Changes to a minibinder against a Bacteroidales Rieske domain-containing protein

The target is a Rieske domain-containing protein from Bacteroidales.

Target sequence: MNRFAYIVFSAVFFMSISSCREEEENPIPNRNVNVNTPYADYMQLRNAGSHIEYKYGNFYAAGTLLGFGGILIFRDYDNKLHAADLACPVEADENVTVEVNMPYAICPQCNTKYDLTFGFCTPVSGPGKFPLKIYQSVFEAGDYIQVRN

Starting binder sequence: MKIKVDIEVDGFDIYVDGEFLMTVEPDYDALYEALKEIIEKMKDGDELNVYFSNVALKDAKKIRDRLNKIIKERAPHMKPIFHLGPGPYLSN

The predicted pose of the binder on its target:
């Protein structure tokens, strides 16, 4: 009884722990990303602290895909490019997007402030616990930038 | 659900999840009425992609502005993208 019950309990416990111990993912849902910058945007993004926001409801080159809340492309203060979803992870609502004022992005609804200085996009004040959703595939060519997921 | 709308001078073609649904007369009111019921049933994560081919920019802007207004009023969770250029063939 005791050893058999312990073994069965341990197996069930492992399965439960695996479900409960799954690595916490960014709460922003996955949606497809495909952005190729026009030349003017590429030129703007060459400066440290520069940023461009690609928002829904606008015109883009055919085939453009803007993730969950829209796409932020920015150059950090170490001169590296990054791309992040504009949706605030606290709300995880495609209609609630951060407002960028470098080096910060601030959610207008919950007031979480995200620090963009070195591209980690981590919360530094407010209720947020997750960074902005970062897109890792950022490619810089000679005259454009490409973001994909 | 994925909605694709191809806007051309001779009509508006609507596809749902890669399957052709209908062609609508090149009239903004007809397009709006055809999309109205579909837009109201869309959920978070549903997509609307509108492609403009051989359409003057002034006309494309009118369609964009009207669709954005409808979306803001009736389906604000939906996030459209307006594509300058022809769309892919989703049925293949």
């Amino acid at each position: 009884m005791n050893r058999f019950a312990y073994i069965v309990f341990s197996a069930v416990f492992f399965m439960s722990i695996s479900s409960c111990r799954e690595e916490e993912e960014n709460p922003i849902p996955n949606r497809n990303v495909n952005v190729n910058t026009p030349y003017a945007d590429y030129m703007q993004l060459r400066n440290a602290g520069s940023h461009i926001e690609y928002k829904y409801g606008n015109f883009y080159a055919a085939g453009t895909l803007l993730g969950f809340g829209g796409i932020l492309i920015f150059r950090d203060y170490d001169n590296k490019l990054h791309a992040a979803d504009l949706a605030c992870p606290v709300e995880a609502d495609e209609n609630v997007t951060v407002e960028v004022n470098m080096p910060y992005a601030i959610c207008p609804q919950c007031n979480t402030k995200y620090d963009l200085t070195f591209g980690f996009c981590t919360p530094v004040s407010g209720p947020g616990k997750f960074p902005l959703k970062i897109y890792q595939s950022v490619f810089e060519a000679g005259d454009y930038i490409q973001v994909r997921n | 659900m994925k909605i694709k709308v191809d806007i051309e001078v001779d009509g508006f073609d609507i596809y749902v999840d890669g399957e052709f649904l209908m062609t609508v007369e090149p009239d903004y009111d007809a397009l709006y009425e055809a999309l109205k019921e579909i837009i109201e049933k869309m959920k978070d994560g549903d997509e609307l992609n509108v492609y403009f081919s051989n359409v003057a920019l002034k006309d494309a802007k009118k369609i964009r502005d009207r669709l954005n207004k409808i979306i803001k009023e009736r389906a604000p969770h939906m996030k459209p993208i307006f594509h300058l250029g022809p769309g892919p063939y989703l049925s293949n």

Every judgment of binding here comes from a prediction of the interface, so structures and outcomes alike are computed, not measured.

Round 1. I3K/H77N is predicted to bind better than the start and becomes the running best. In a binder loop, His77 only grazes target Glu94 and Asn95, whereas Asn77 hydrogen-bonds to Asn95, which loses its bond to the binder's Pro76 backbone. Binder Glu47 also gains a salt bridge to target Arg31, and binder Leu84 a backbone bond to target Ala62. Position 3, in the binder's first strand, makes no lasting contact either way, so Asn77 is the likelier contributor, though neither change is tested alone.

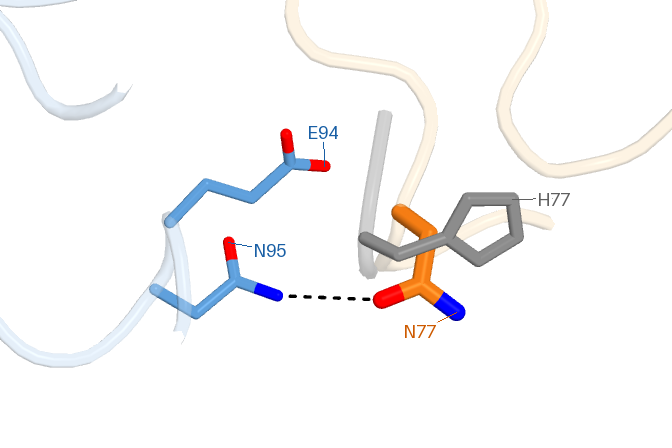
H77N beside target Glu94 and Asn95, with the old side chain gray, the new one orange and target residues blue. Each close-up shows one of several predicted models, with close polar atoms joined by dashes; the text follows the consensus of the predictions, so the two can differ.

Round 2. P80H ranks better and is carried forward. This residue lies in the binder's fifth strand, which pairs with the target's main chain. Proline and histidine both make a backbone hydrogen bond to target Gly57, and histidine also rests against that glycine, a small difference that may not explain the gain.

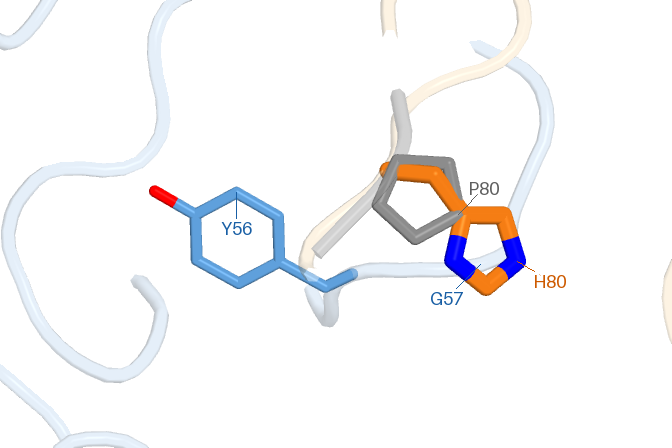
P80H with target Tyr56 and Gly57.

Round 3. R64F/L84F is computed to be favorable, and both changes join the running best. On the binder's second helix, Arg64 touches only target Phe59, while Phe64 extends across Gly57, Asn58 and Phe59. In the fifth strand, Phe84 keeps leucine's contact with Phe59 and its backbone bonds to target Tyr60 and Ala62. Binder Leu57 now reaches Phe59 too, although binder Phe82 and His83 give up some packing. A fuller hydrophobic pocket around the target's ring plausibly accounts for the pair's gain.

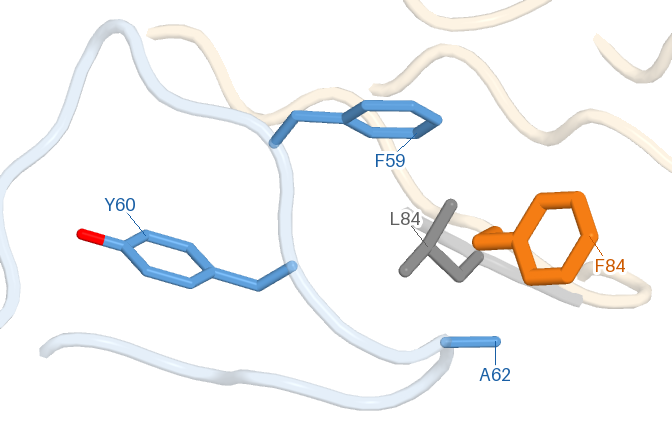
L84F with target Phe59, Tyr60 and Ala62.

Round 4. The reversion H80P underperforms in silico, so His80 stays. This time proline keeps both the backbone bond and the packing at target Gly57, so those contacts cannot explain the preference. Binder Lys79, next door, loses its salt bridge to target Glu94, suggesting that proline's constrained backbone acts through its neighbor.

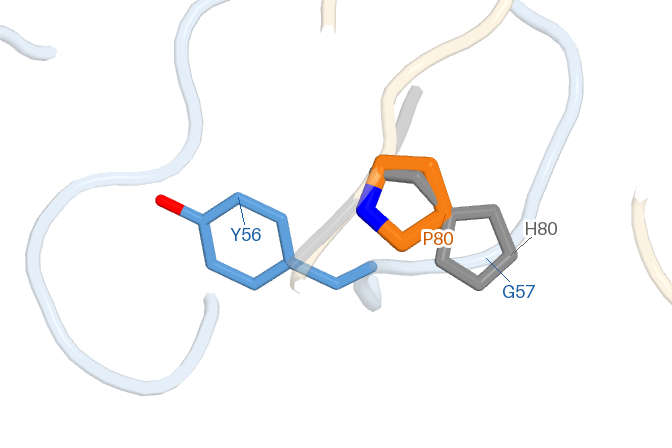
H80P with target Tyr56 and Gly57.

Round 5. N68Y is expected to reduce affinity sharply and is dropped. From the binder's second helix, Asn68 hydrogen-bonds to the backbone of target Gly57; tyrosine merely leans on that residue. The salt bridge from binder Lys2 to target Glu94 and the bond from binder Asn77 to target Asn95 also disappear. The site appears to suit a compact amide, with a bulky ring perhaps displacing the surrounding interface.

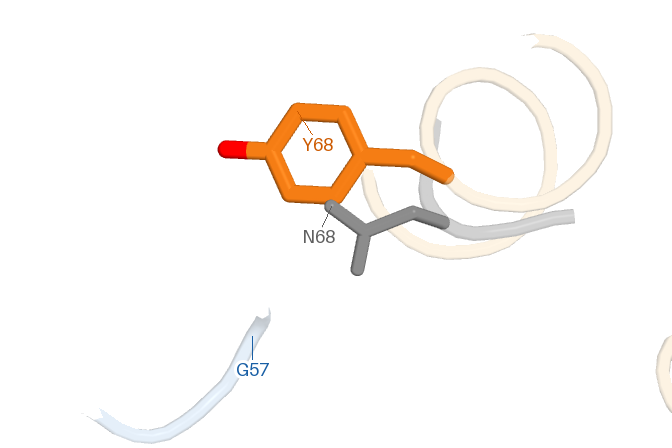
N68Y with target Gly57.

Round 6. F52L ranks about level with the running best, which keeps Phe52. This fourth-strand phenylalanine sits against target Phe59, and leucine hardly reaches it. That side of the pocket seems to tolerate a looser fit.

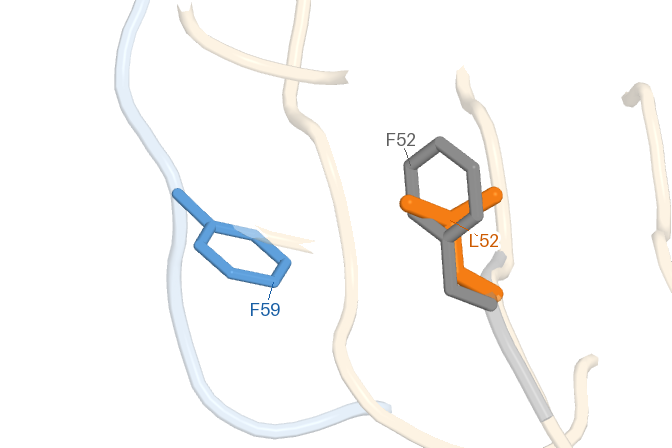
F52L with target Phe59.

Round 7. F64M/P86E is predicted to bind worse and is set aside. Binder Met64 holds on to target Asn58 and Phe59 but misses Gly57, which phenylalanine covers, and binder Asn77 loses its bond to target Asn95. Binder loop position 86 only brushes target Ala62 as either proline or glutamate. The contacts point toward the missing ring, but replacing a proline could carry its own cost.

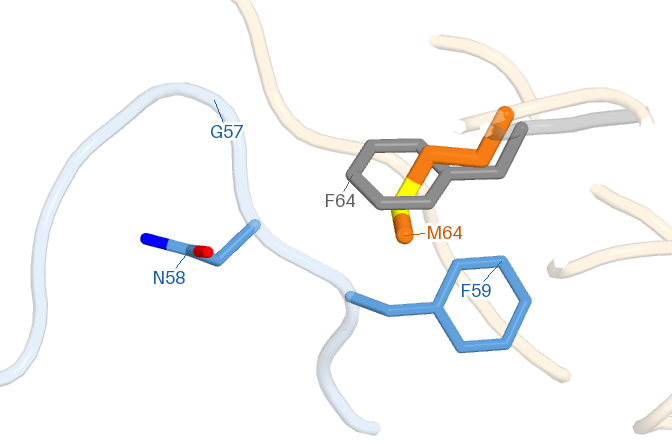
F64M with target Gly57, Asn58 and Phe59.

Round 8. K61E/I81N is computed to be unfavorable, and neither change is kept. On the binder's second helix, Glu61 contacts target Phe59 as lysine does. In the fifth strand, Ile81 lies against target Tyr56 and Leu66; Asn81 keeps Tyr56, trades Leu66 for Tyr60, and hydrogen-bonds to the target backbone at Gly57 and Asn58. Those bonds may not repay burying a polar group among hydrophobic neighbors, though the charge reversal could also matter.

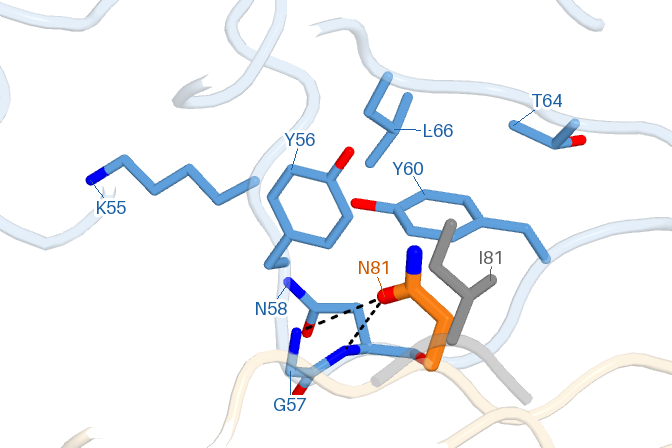
I81N among target residues including Tyr56, Gly57, Asn58, Tyr60 and Leu66.

Round 9. With K79R/F82A the design ranks far worse, leaving the running best as it is. The binder's loop residue Lys79 forms a salt bridge with target Glu94 and a hydrogen bond to the backbone of target Phe68. Arginine makes neither despite its like charge, although it still lies along target Tyr56 and Glu94. In the fifth strand, Ala82 retains the backbone bonds to target Asn58 and Tyr60 and still touches Phe59, but offers much less surface than phenylalanine. Either change could be responsible.

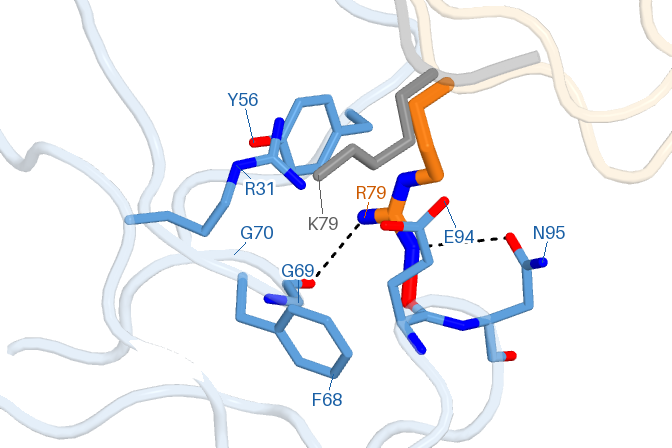
K79R among target residues including Arg31, Tyr56, Phe68 and Glu94.

Round 10. G85V is expected to reduce affinity, so glycine remains. Valine in this binder loop turns a glancing contact with target Ala62 into real packing, which leaves the loss unexplained by contacts. Possibly the loop needs a backbone conformation that comes easily to glycine and poorly to a branched residue.

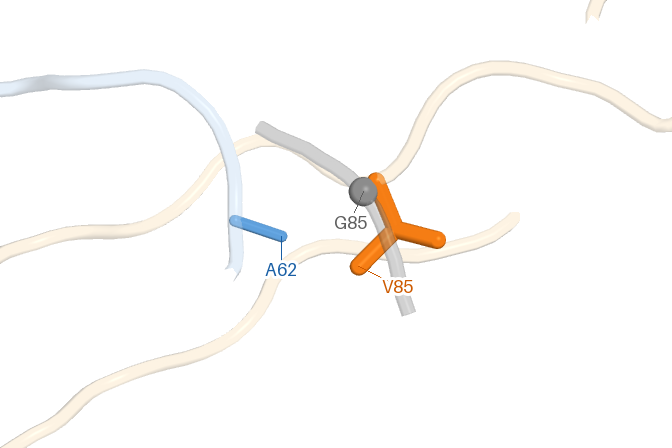
G85V with target Ala62.

Round 11. Y51T/F64R underperforms in silico by a wide margin and is discarded. Tyr51, in the binder's fourth strand, rests on target Ala62, while threonine finds no stable partner. Binder Arg64 again touches only target Phe59, leaving Gly57 and Asn58 to binder Phe82. Removing both aromatic surfaces probably explains the drop, but their shares cannot be separated.

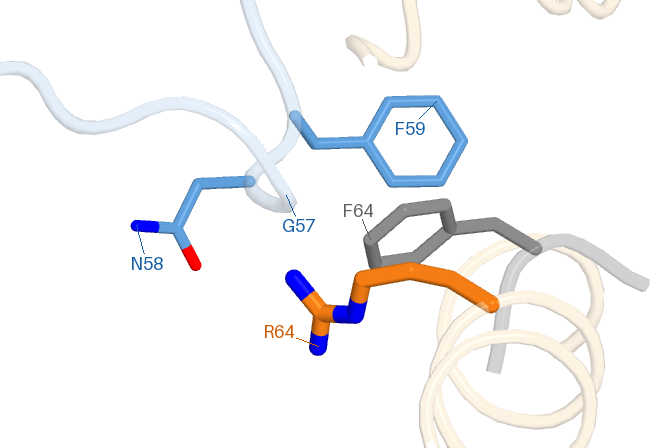
F64R with target Gly57, Asn58 and Phe59.

Round 12. K79L/I81W is predicted to bind much worse and is not adopted. Binder Leu79 preserves the packing against target Tyr56 and Glu94 but cannot supply lysine's salt bridge or its bond to target Phe68. Binder Trp81 keeps isoleucine's partners, target Tyr56 and Leu66, and adds a hydrogen bond to the backbone of target Thr64. The polar links from binder Lys2 and Asn77 are lost as well. As in round 9, a large drop accompanies the removal of Lys79, which implicates it without isolating it.

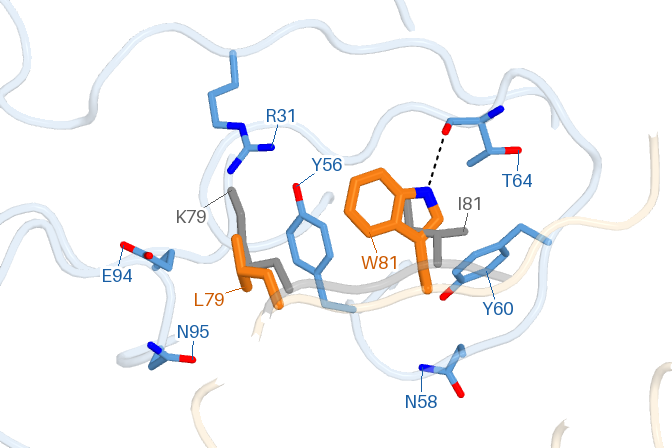
K79L/I81W among target residues including Tyr56, Thr64, Glu94 and Asn95.

Round 13. F64A ranks worse, and the running best retains Phe64. Alanine still touches target Phe59 but falls short of Gly57 and Asn58. This change stands alone, so it shows that the binder's phenylalanine matters to the prediction, presumably because its broad face covers that stretch of the target.

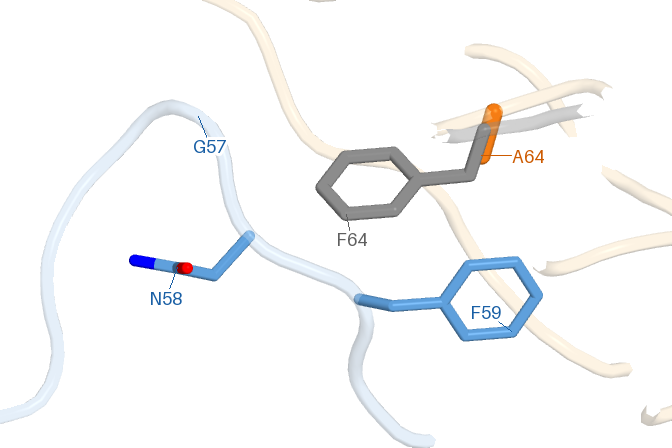
F64A with target Gly57, Asn58 and Phe59.

Round 14. The pair K2L/F64M is computed to be unfavorable and is left behind. Near the binder's amino terminus, Lys2 forms a salt bridge with target Glu94, while leucine makes no persistent contact. Binder Met64 once more loses target Gly57. This fits a preference for phenylalanine, although the missing charge pair may contribute.

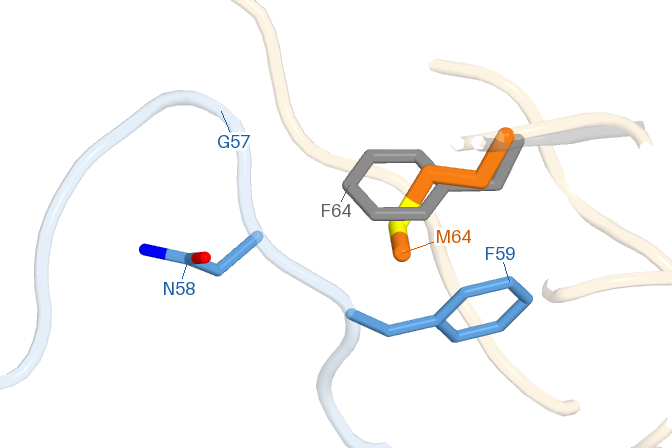
F64M beside target Gly57, Asn58 and Phe59.

Round 15. K72R leaves predicted binding essentially unchanged, and Lys72 stays. From the binder's second helix, both side chains hydrogen-bond to the backbone of target Gly57. Only lysine also packs against it, so that packing seems dispensable when the bond survives.

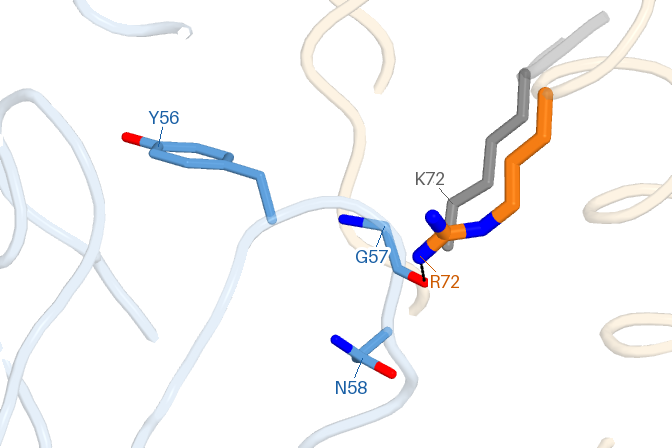
K72R with target Tyr56, Gly57 and Asn58.

The best design overall is the one from round 3, carrying I3K/R64F/H77N/P80H/L84F. It ranks far better than the start, and its interface is predicted with confidence.

Final binder sequence: MKKKVDIEVDGFDIYVDGEFLMTVEPDYDALYEALKEIIEKMKDGDELNVYFSNVALKDAKKIFDRLNKIIKERAPNMKHIFHFGPGPYLSN

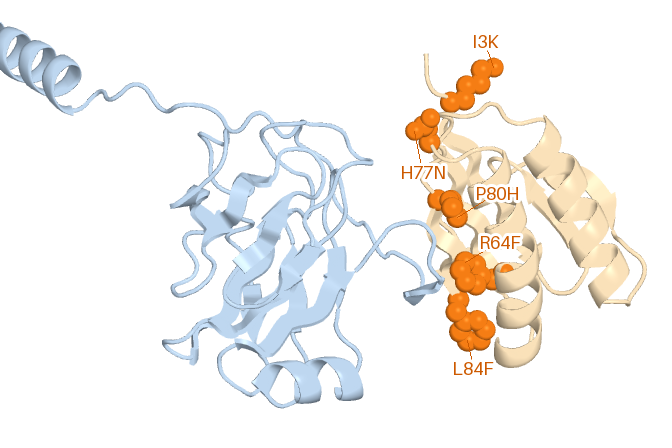
The whole final complex, with the target pale blue, the binder pale orange and side chains that differ from the start as orange spheres.

The predictions favor a binder that pairs a strand with the target's main chain and encloses target Phe59. Binder residues 80, 82 and 84 supply the backbone bonds, along target Gly57 to Ala62, with histidine preferred to proline at 80. Binder Phe52, Leu57, Ala60, Lys61, Phe64, Phe82 and Phe84 surround the target's ring. The clearest preference in this pocket is for phenylalanine at 64, where it also covers target Gly57 and Asn58, while position 52 accepts leucine. Paired changes suggest, less firmly, keeping an aromatic residue at binder position 51 and a medium-sized hydrophobic one at 81.

Around that core, the models favor well-placed polar side chains on the binder: asparagine at 68 and lysine or arginine at 72 for the backbone of target Gly57 and, on the evidence of paired changes, asparagine at 77 for target Asn95 and lysines at 2 and 79 for target Glu94. They argue against tyrosine at 68, valine in place of Gly85, shrinking Phe64 and, probably, replacing Lys79 even with arginine.